Engineer: The target is an NADH dehydrogenase, possibly a single domain, from unclassified Candidatus Gracilibacteria: MQKIIKVCTGKRCSEKFSGYIIKRLEADKKFYHYDENIKIEPSACMGRCENGPNVNFDDEVIGQQNPIKSSEILRKKIEEWKKSN

The starting binder is a nanobody: QVQLVESGGGLVQAGGSLRLSCAASGRDVSEYQYGWFRQAPGKERDIVAAISSSGRYTYYADSVKGRFTISRDNAKNTVYLQMNSLKPEDTAVYYCNAGRLYTESFRIIDSWGQGTQVTVSS

Modelled complex:
């Protein structure tokens, strides 16, 4: 089952480098050999622009993201998803 | 598109400093965000620092916080990376990126420079 990651591309999130978050996550899913299991999509503003950039990691929205923070979260989620019980 | 030329790389001893420059030319260069990335041998190209088109926001990788400073001079269309307290692990080719996100189409358009080598000897 494909997981959906949504990255806020609203103006304020873009000014805080949401584009670089997207670049990092696209690279990470390939690095971990999981790129067919993850789709990265744009998202409109999630209603908390001052807490941005916001990223939805399937069904969990996390604010104040940057490329490194988002990468670490994705790594942990991939580890959990690969261990599915 | 935007054309980017990096300069300022070289060989430096650990603890030393370097200042990298990225000269931007082309259309709408002030409307782009800029980032410095680096690629060490056998590794992927990783973001080091970024500065927004307005200059209002900056980002630093944890490994360089407090040691590196990104800045931009819009009068000269140039972006700088001041690198202090250099360590051997900072050795890499450093690349400048100019990026623009078109939110309506979810398109990221970017340009890369040719890279400049930074070598930090112990």
């Amino acid at each position: 089952m494909q997981k959906i990651i949504k990255v806020c591309t609203g103006k304020r999130c873009s000014e805080k480098f949401s584009g670089y978050i997207i670049k990092r996550l696209e690279a990470d899913k390939k690095f971990y050999h999981y790129d067919e299991n993850i789709k990265i999509e744009p998202s409109a503003c999630m209603g908390r622009c001052e807490n941005g950039p916001n990223v939805n990691f399937d069904d969990e929205v996390i604010g104040q993201q940057n490329p490194i923070k988002s990468s670490e979260i994705l790594r942990k989620k991939i580890e959990e998803w690969k261990k599915s019980n | 598109q935007v054309q980017l030329v990096e300069s300022g790389g070289g060989l430096v001893q650990a603890g030393g400093s370097l200042r990298l420059s990225c000269a931007a030319s082309g259309r709408d260069v002030s409307e782009y965000q800029y980032g410095w990335f680096r690629q060490a041998p056998g590794k992927e190209r990783d973001i080091v620092a970024a500065i927004s088109s307005s200059g209002r926001y900056t980002y630093y990788a944890d490994s360089v916080k407090g040691r590196f400073t990104i800045s931009r001079d819009n009068a000269k269309n140039t972006v700088y990376l001041q690198m202090n307290s250099l360590k051997p692990e900072d050795t890499a080719v450093y690349y400048c990126n100019a990026g623009r996100l078109y939110t309506e189409s979810f398109r990221i358009i970017d340009s890369w420079g040719q890279g400049t080598q930074v070598t930090v000897s112990s």

Where does it sit?

Analyst: Numbering sequentially along each chain, with no antibody scheme, it covers the target's helical Y20, I22 and K23, the neighbouring E15, K16 and F17, and outlying residues including T9, P42, N66 and P67. All structures and binding effects here are computed predictions, with nothing measured.

Engineer: The first trial is G35M/Y57M. The backbone of G35 in CDR1 hydrogen-bonds to target Y20, while Y57 in CDR2 lies against target E15, K16 and F17. What happens?

Analyst: The pair is predicted to impair binding severely, and no reliable placement emerges. Methionine may crowd Y20 or poorly replace the flat ring at 57.

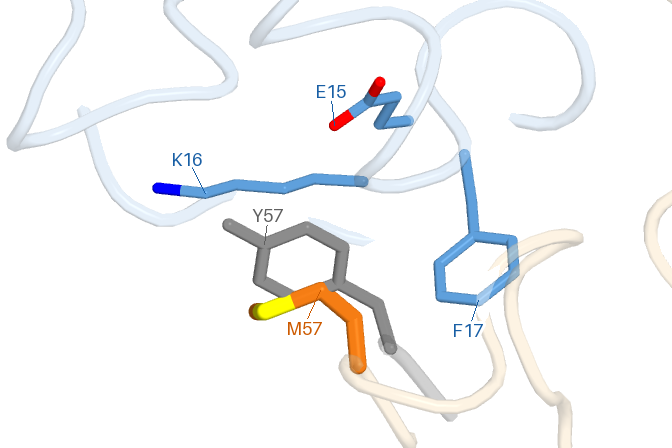
Y57M beside E15, K16 and F17, with the old side chain gray, the new one orange and target residues blue. Each close-up shows one of several predicted models, with close polar atoms joined by dashes; the description keeps to bonds found in a majority of the models.

Engineer: And Q33F/A50W? Q33 in CDR1 touches target Y20, and A50 in CDR2 touches target F17 and Y20.

Analyst: The nanobody is far less likely to bind, by the model. Its position becomes uncertain, possibly because the added rings cannot fit where the target's own rings already sit.

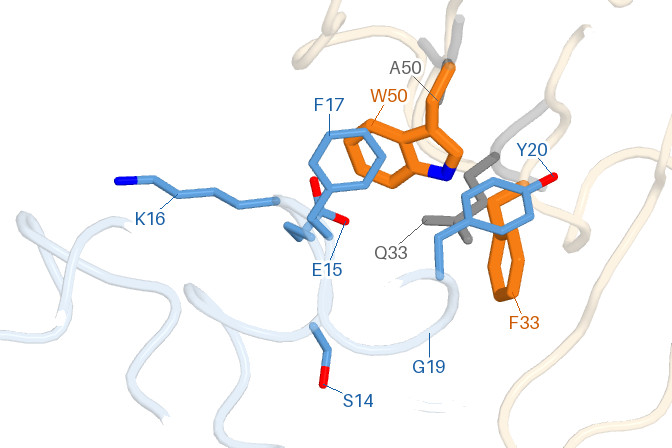
A50W and Q33F with target residues including F17 and Y20.

Engineer: In CDR3, T103 rests against target T9, and F106 against target T9, I22, E41 and P42. What about T103P/F106G?

Analyst: The modelled interaction gets stronger, making this the new parent, the design that substitutions are added to and compared with. P103 adds a backbone hydrogen bond to T9, while G106 only grazes I22 and P42. Binder L101 gains target G19, and binder I108 gains target K23. Proline's rigidity and glycine's freedom may together let the loop settle.

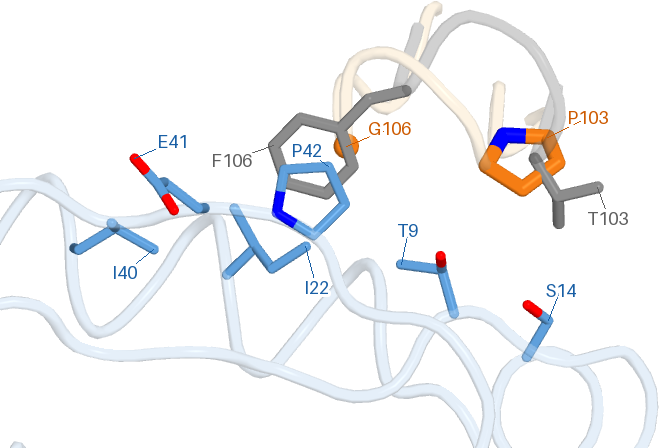
F106G and T103P near target T9, I22, E41 and P42.

Engineer: Next is S54T/T58L in CDR2. S54 has no lasting target contact, and T58 just brushes target F17.

Analyst: Predicted binding is essentially unchanged, so the parent stays. T54 skims target E15 and L58 skims F17, probably too lightly to matter.

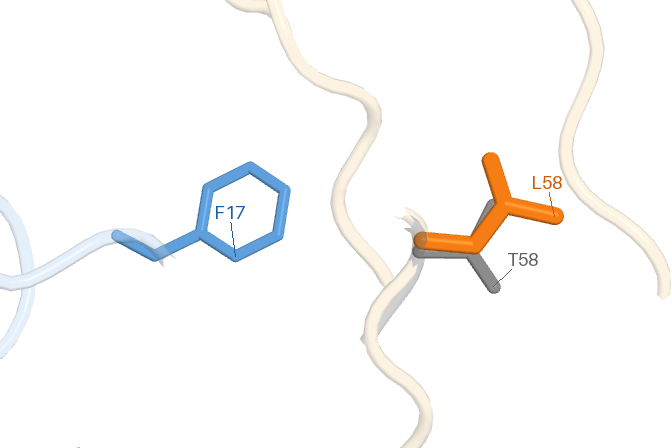
T58L beside target F17.

Engineer: What of S52K/S105P? S52 in CDR2 sits against target F17, and S105 in CDR3 hardly reaches target P42.

Analyst: The modelled interaction gets much weaker, with no trustworthy arrangement to inspect. Lysine may be too long for the space beside F17, or proline may distort CDR3.

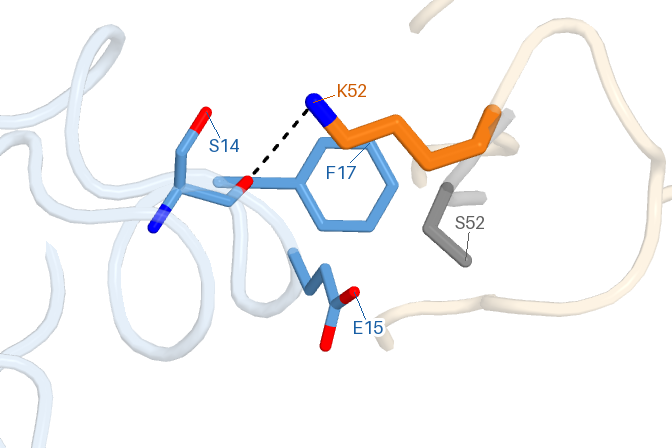
S52K with target S14, E15 and F17.

Engineer: Take I108V/D110E in CDR3. I108 contacts target K23, and D110 forms a salt bridge with it.

Analyst: This is predicted to improve binding, and both substitutions carry forward. V108 touches target G19 as well as K23, and E110 keeps the bridge while also lying along the lysine. Glutamate's extra reach and valine's smaller bulk plausibly suit this helix face, though their contributions are not separated.

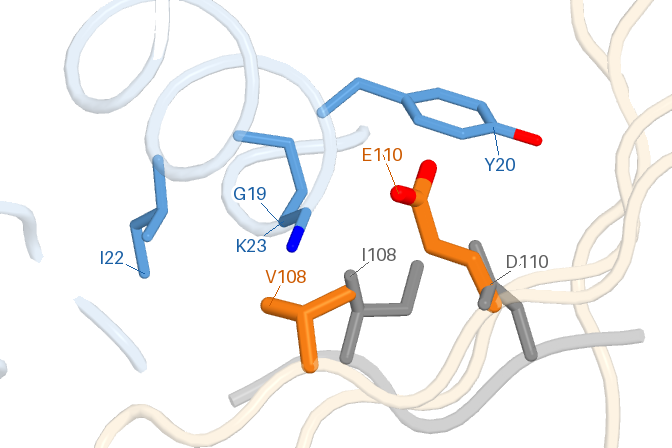
I108V and D110E facing target G19, Y20, I22 and K23.

Engineer: How does R56Y/Y59R fare? In CDR2, R56 grazes target E15, and Y59 lies over target F17 and N66.

Analyst: Binding becomes much less likely, by the model. Y56 makes no stable contact, while R59 retains F17 and N66. Binder S52 gains a hydrogen bond to E15, but binder G35 loses its bond to target Y20, and binder D46 its salt bridge to target R24. Replacing the ring at 59 with a charge may shift the whole fit.

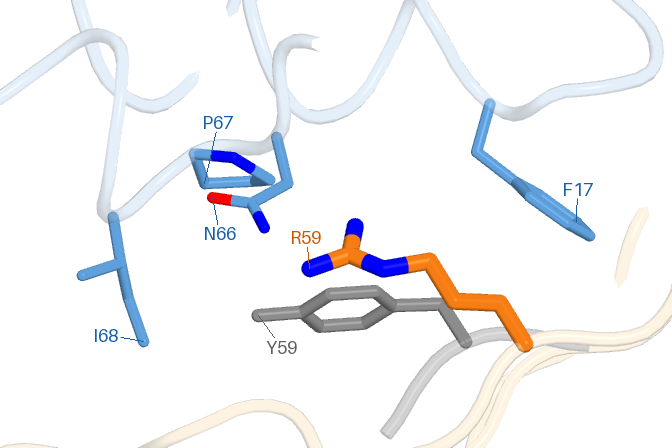
Y59R with target F17, N66, P67 and I68.

Engineer: Now Y57V/P103T. Y57 spans target E15, K16 and F17, and P103 touches target T9 and bonds to it through the backbone.

Analyst: A large loss of binding is predicted. V57 keeps the same neighbours, but T103 loses the bond and only skims target T9 and S14. A looser CDR3 could contribute, as could valine's smaller surface.

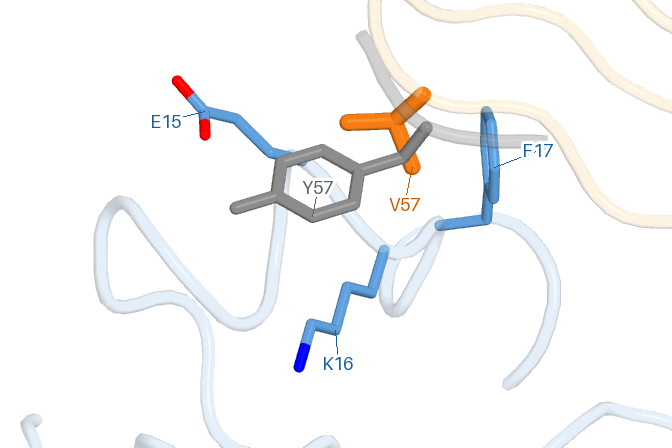
Y57V against target E15, K16 and F17.

Engineer: What about Q33I/Y59F? Q33 touches target Y20, and Y59 touches target F17 and N66.

Analyst: The nanobody is more likely to bind, by the model, and this becomes the parent. I33 stays on Y20, while F59 extends its contacts to target P67 and I68. Framework E44 also reaches target F31. Dropping the hydroxyl may let the ring nestle into the largely nonpolar patch, although I33 could share the credit.

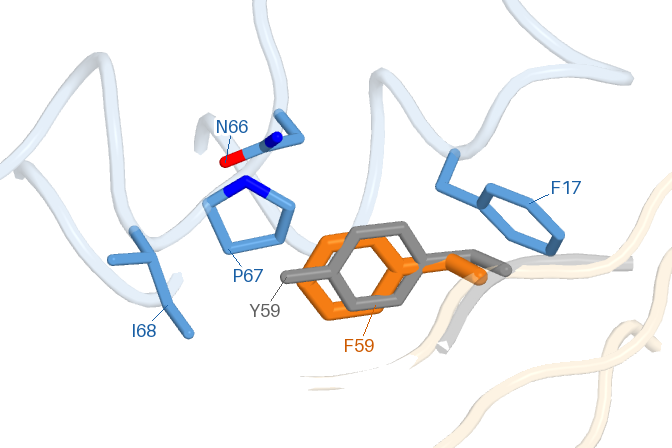
Y59F among target F17, N66, P67 and I68.

Engineer: Then comes G35L/P103L, replacing the residues whose backbones bond to target Y20 and T9, respectively.

Analyst: The modelled interaction gets weaker. Both bonds disappear: L35 presses against Y20, and L103 moves to target K11. Binder G99 picks up a backbone bond to Y20, but framework F37 and I47 lose that ring. A side chain at 35 seems to displace Y20, which would fit the methionine result too.

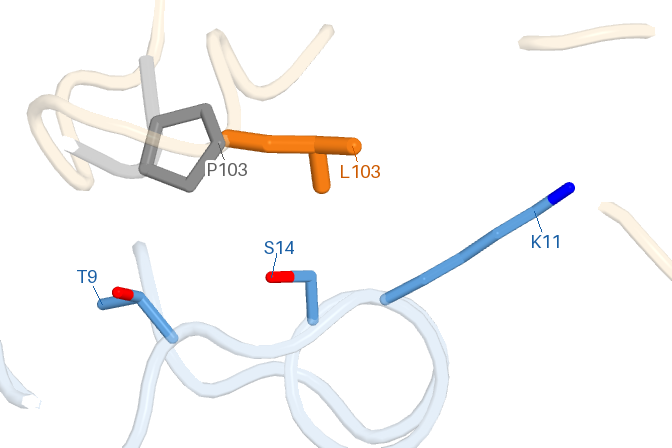
P103L near target T9, K11 and S14.

Engineer: And Y57N/P103T? The parent still has Y57 across target E15, K16 and F17, and P103 bonded to target T9.

Analyst: That is predicted to impair binding. N57 hydrogen-bonds to the E15 backbone and keeps F17, but lets go of K16. T103 touches T9 without the backbone bond. The new polar contact apparently cannot repay the loss of the ring, the proline or both.

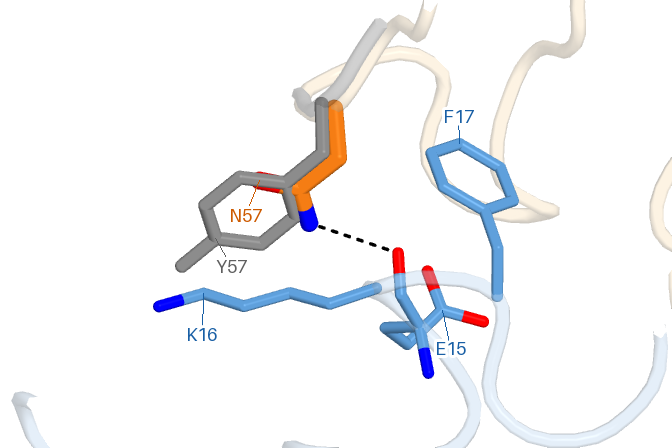
Y57N with target E15, K16 and F17.

Engineer: Consider S52R/T58G. In this parent, S52 touches target E15 and F17 and hydrogen-bonds to E15, while T58 brushes F17.

Analyst: The modelled interaction weakens sharply. R52 makes a salt bridge with E15 but leaves F17, G58 has no regular contact, and binder Y57 loses E15. As with lysine, a long side chain may not fit at 52, even with a complementary charge nearby. Glycine could also loosen CDR2.

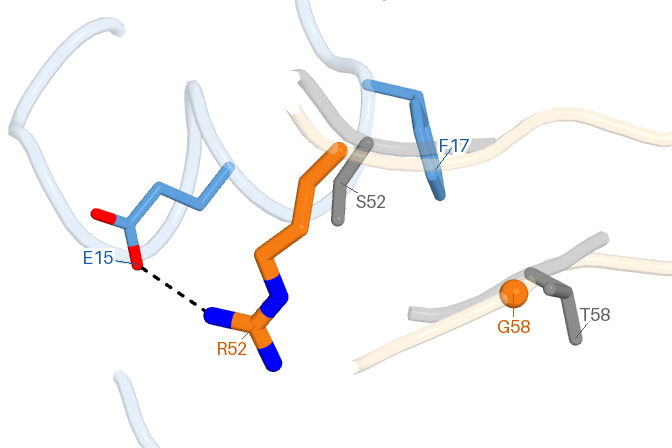
S52R and T58G near target E15 and F17.

Engineer: What does I33L/Y57R do? I33 leans on target Y20, and Y57 on target E15, K16 and F17.

Analyst: The model makes binding far less likely. Both new residues keep those partners, but R57 brings a positive charge close to K16, and binder V108 loses target I22 and K23. Repulsion may add to the cost of removing tyrosine. Every replacement at 57 so far accompanies a predicted loss, though always alongside another substitution.

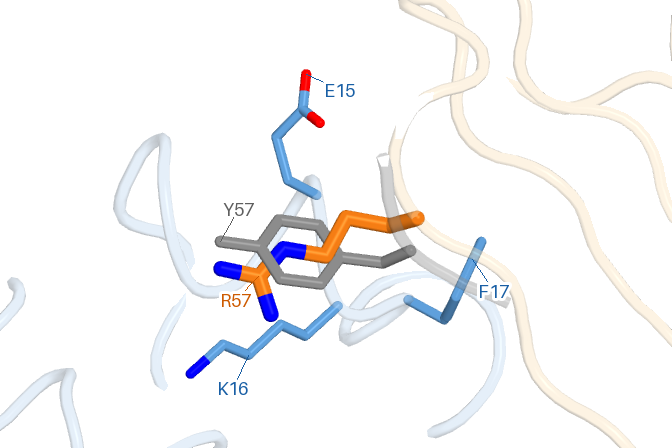
Y57R beside target E15, K16 and F17.

Engineer: Next, N97R/E110R in CDR3. N97 hydrogen-bonds to target Y20 through both backbone and side chain, and E110 is salt-bridged to target K23.

Analyst: Predicted binding is greatly impaired, and the complex has no dependable geometry. R110 presumably repels the lysine that glutamate attracts, while R97 may be too bulky beside Y20.

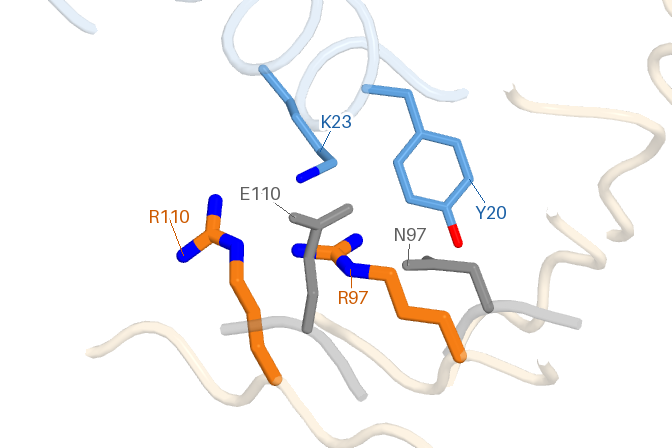
N97R and E110R with target Y20 and K23.

Engineer: How about G99L/E104I, also in CDR3? G99 makes only glancing contact with target Y20, as E104 does with target P42.

Analyst: The modelled interaction is about as strong as before, so neither is kept. L99 covers target G19, Y20 and K23, while I104 stays marginal. Framework F37 and W112 gain K23, but binder V108 loses G19 and K23, and binder L101 loses target S14. The gains and losses may cancel.

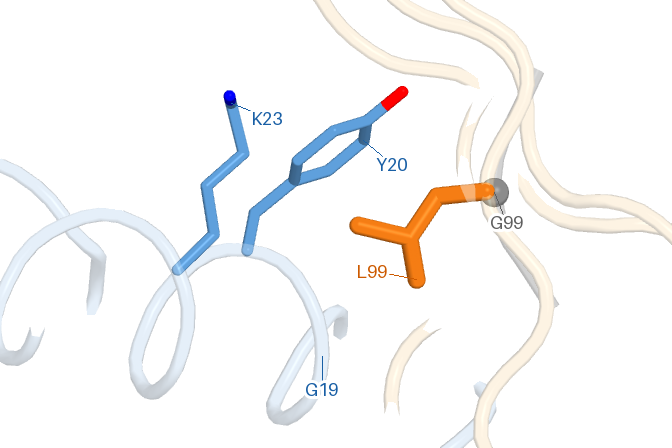
G99L facing target G19, Y20 and K23.

Engineer: And I33Q/G99L? I33 rests on target Y20, which G99 scarcely reaches.

Analyst: Together they are predicted to improve binding, and both enter the parent. The restored Q33 now hydrogen-bonds to the backbone of target S14 and E15 and touches target F17. L99 again covers G19, Y20 and K23. Since L99 brings no net gain alongside I104, and I33 arrives in an earlier improvement, the benefit may depend on the combination: leucine covers Y20 while glutamine finds polar partners.

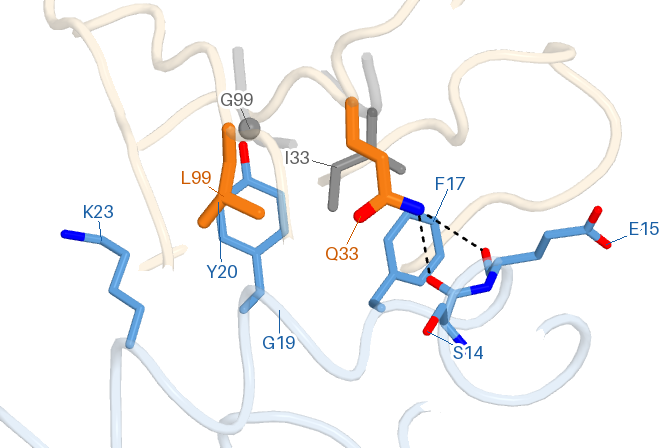
I33Q and G99L with target S14, E15, F17, G19, Y20 and K23.

Engineer: What about N97W/P103Q? N97 is hydrogen-bonded to target Y20, and the P103 backbone to target T9.

Analyst: The modelled interaction is much weaker. W97 touches Y20 without hydrogen bonding, and binder G35 loses its bond to that tyrosine too. Q103 keeps the T9 bond and adds one to target S14. That points toward bulk at 97 disturbing Y20, consistent with the arginine result, though losing proline's rigidity may also matter.

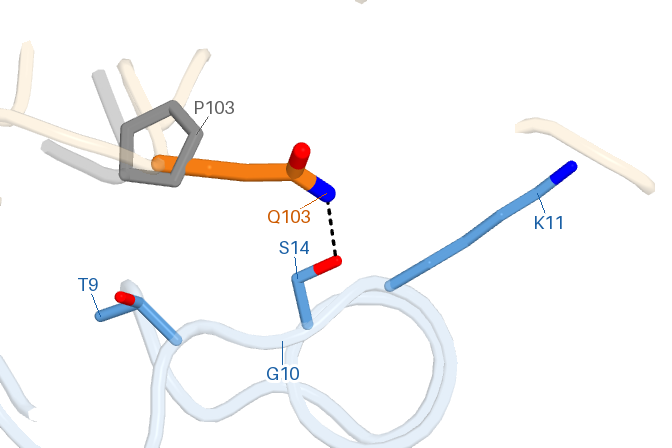
P103Q near target T9, G10, K11 and S14.

Engineer: Which design is best overall?

Analyst: The parent produced by I33Q/G99L. It differs from the start by Y59F/G99L/T103P/F106G/I108V/D110E and is predicted to bind far better, with a confidently modelled interface. Its sequence is: QVQLVESGGGLVQAGGSLRLSCAASGRDVSEYQYGWFRQAPGKERDIVAAISSSGRYTFYADSVKGRFTISRDNAKNTVYLQMNSLKPEDTAVYYCNALRLYPESGRVIESWGQGTQVTVSS

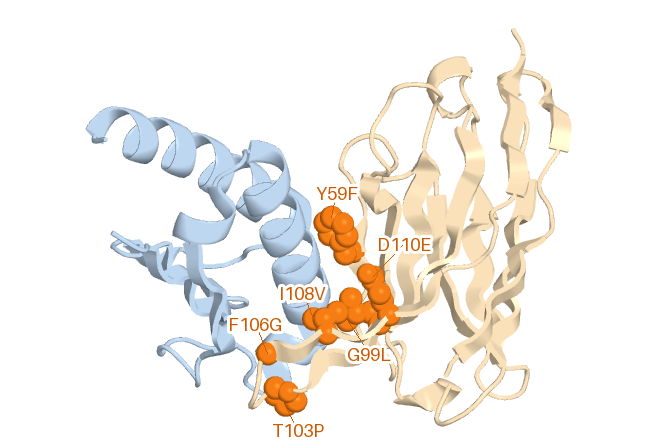
The whole final complex, with the target pale blue, the binder pale orange and side chains that differ from the start as orange spheres.

Engineer: So what does this target want from a binder?

Analyst: The predictions favor a close fit around target Y20 and F17. That means small binder residues at G35, A50 and S52, hydrogen bonding from N97, and nonpolar cover from F37, I47 and L99, with Q33 bonding to the nearby target backbone. They favor aromatic rings in CDR2: Y57 across target E15, K16 and F17, and F59 against target F17, N66, P67 and I68. In CDR3, they prefer P103 at target T9, paired with G106, compact V108 against the helix, and acidic E110 opposite target K23.

They argue against bulk at binder positions 35, 50, 52 and 97, replacing Y57 or P103, and positive charge at 57, 59 or 110. Because the substitutions come in pairs, these single-position preferences remain inferences.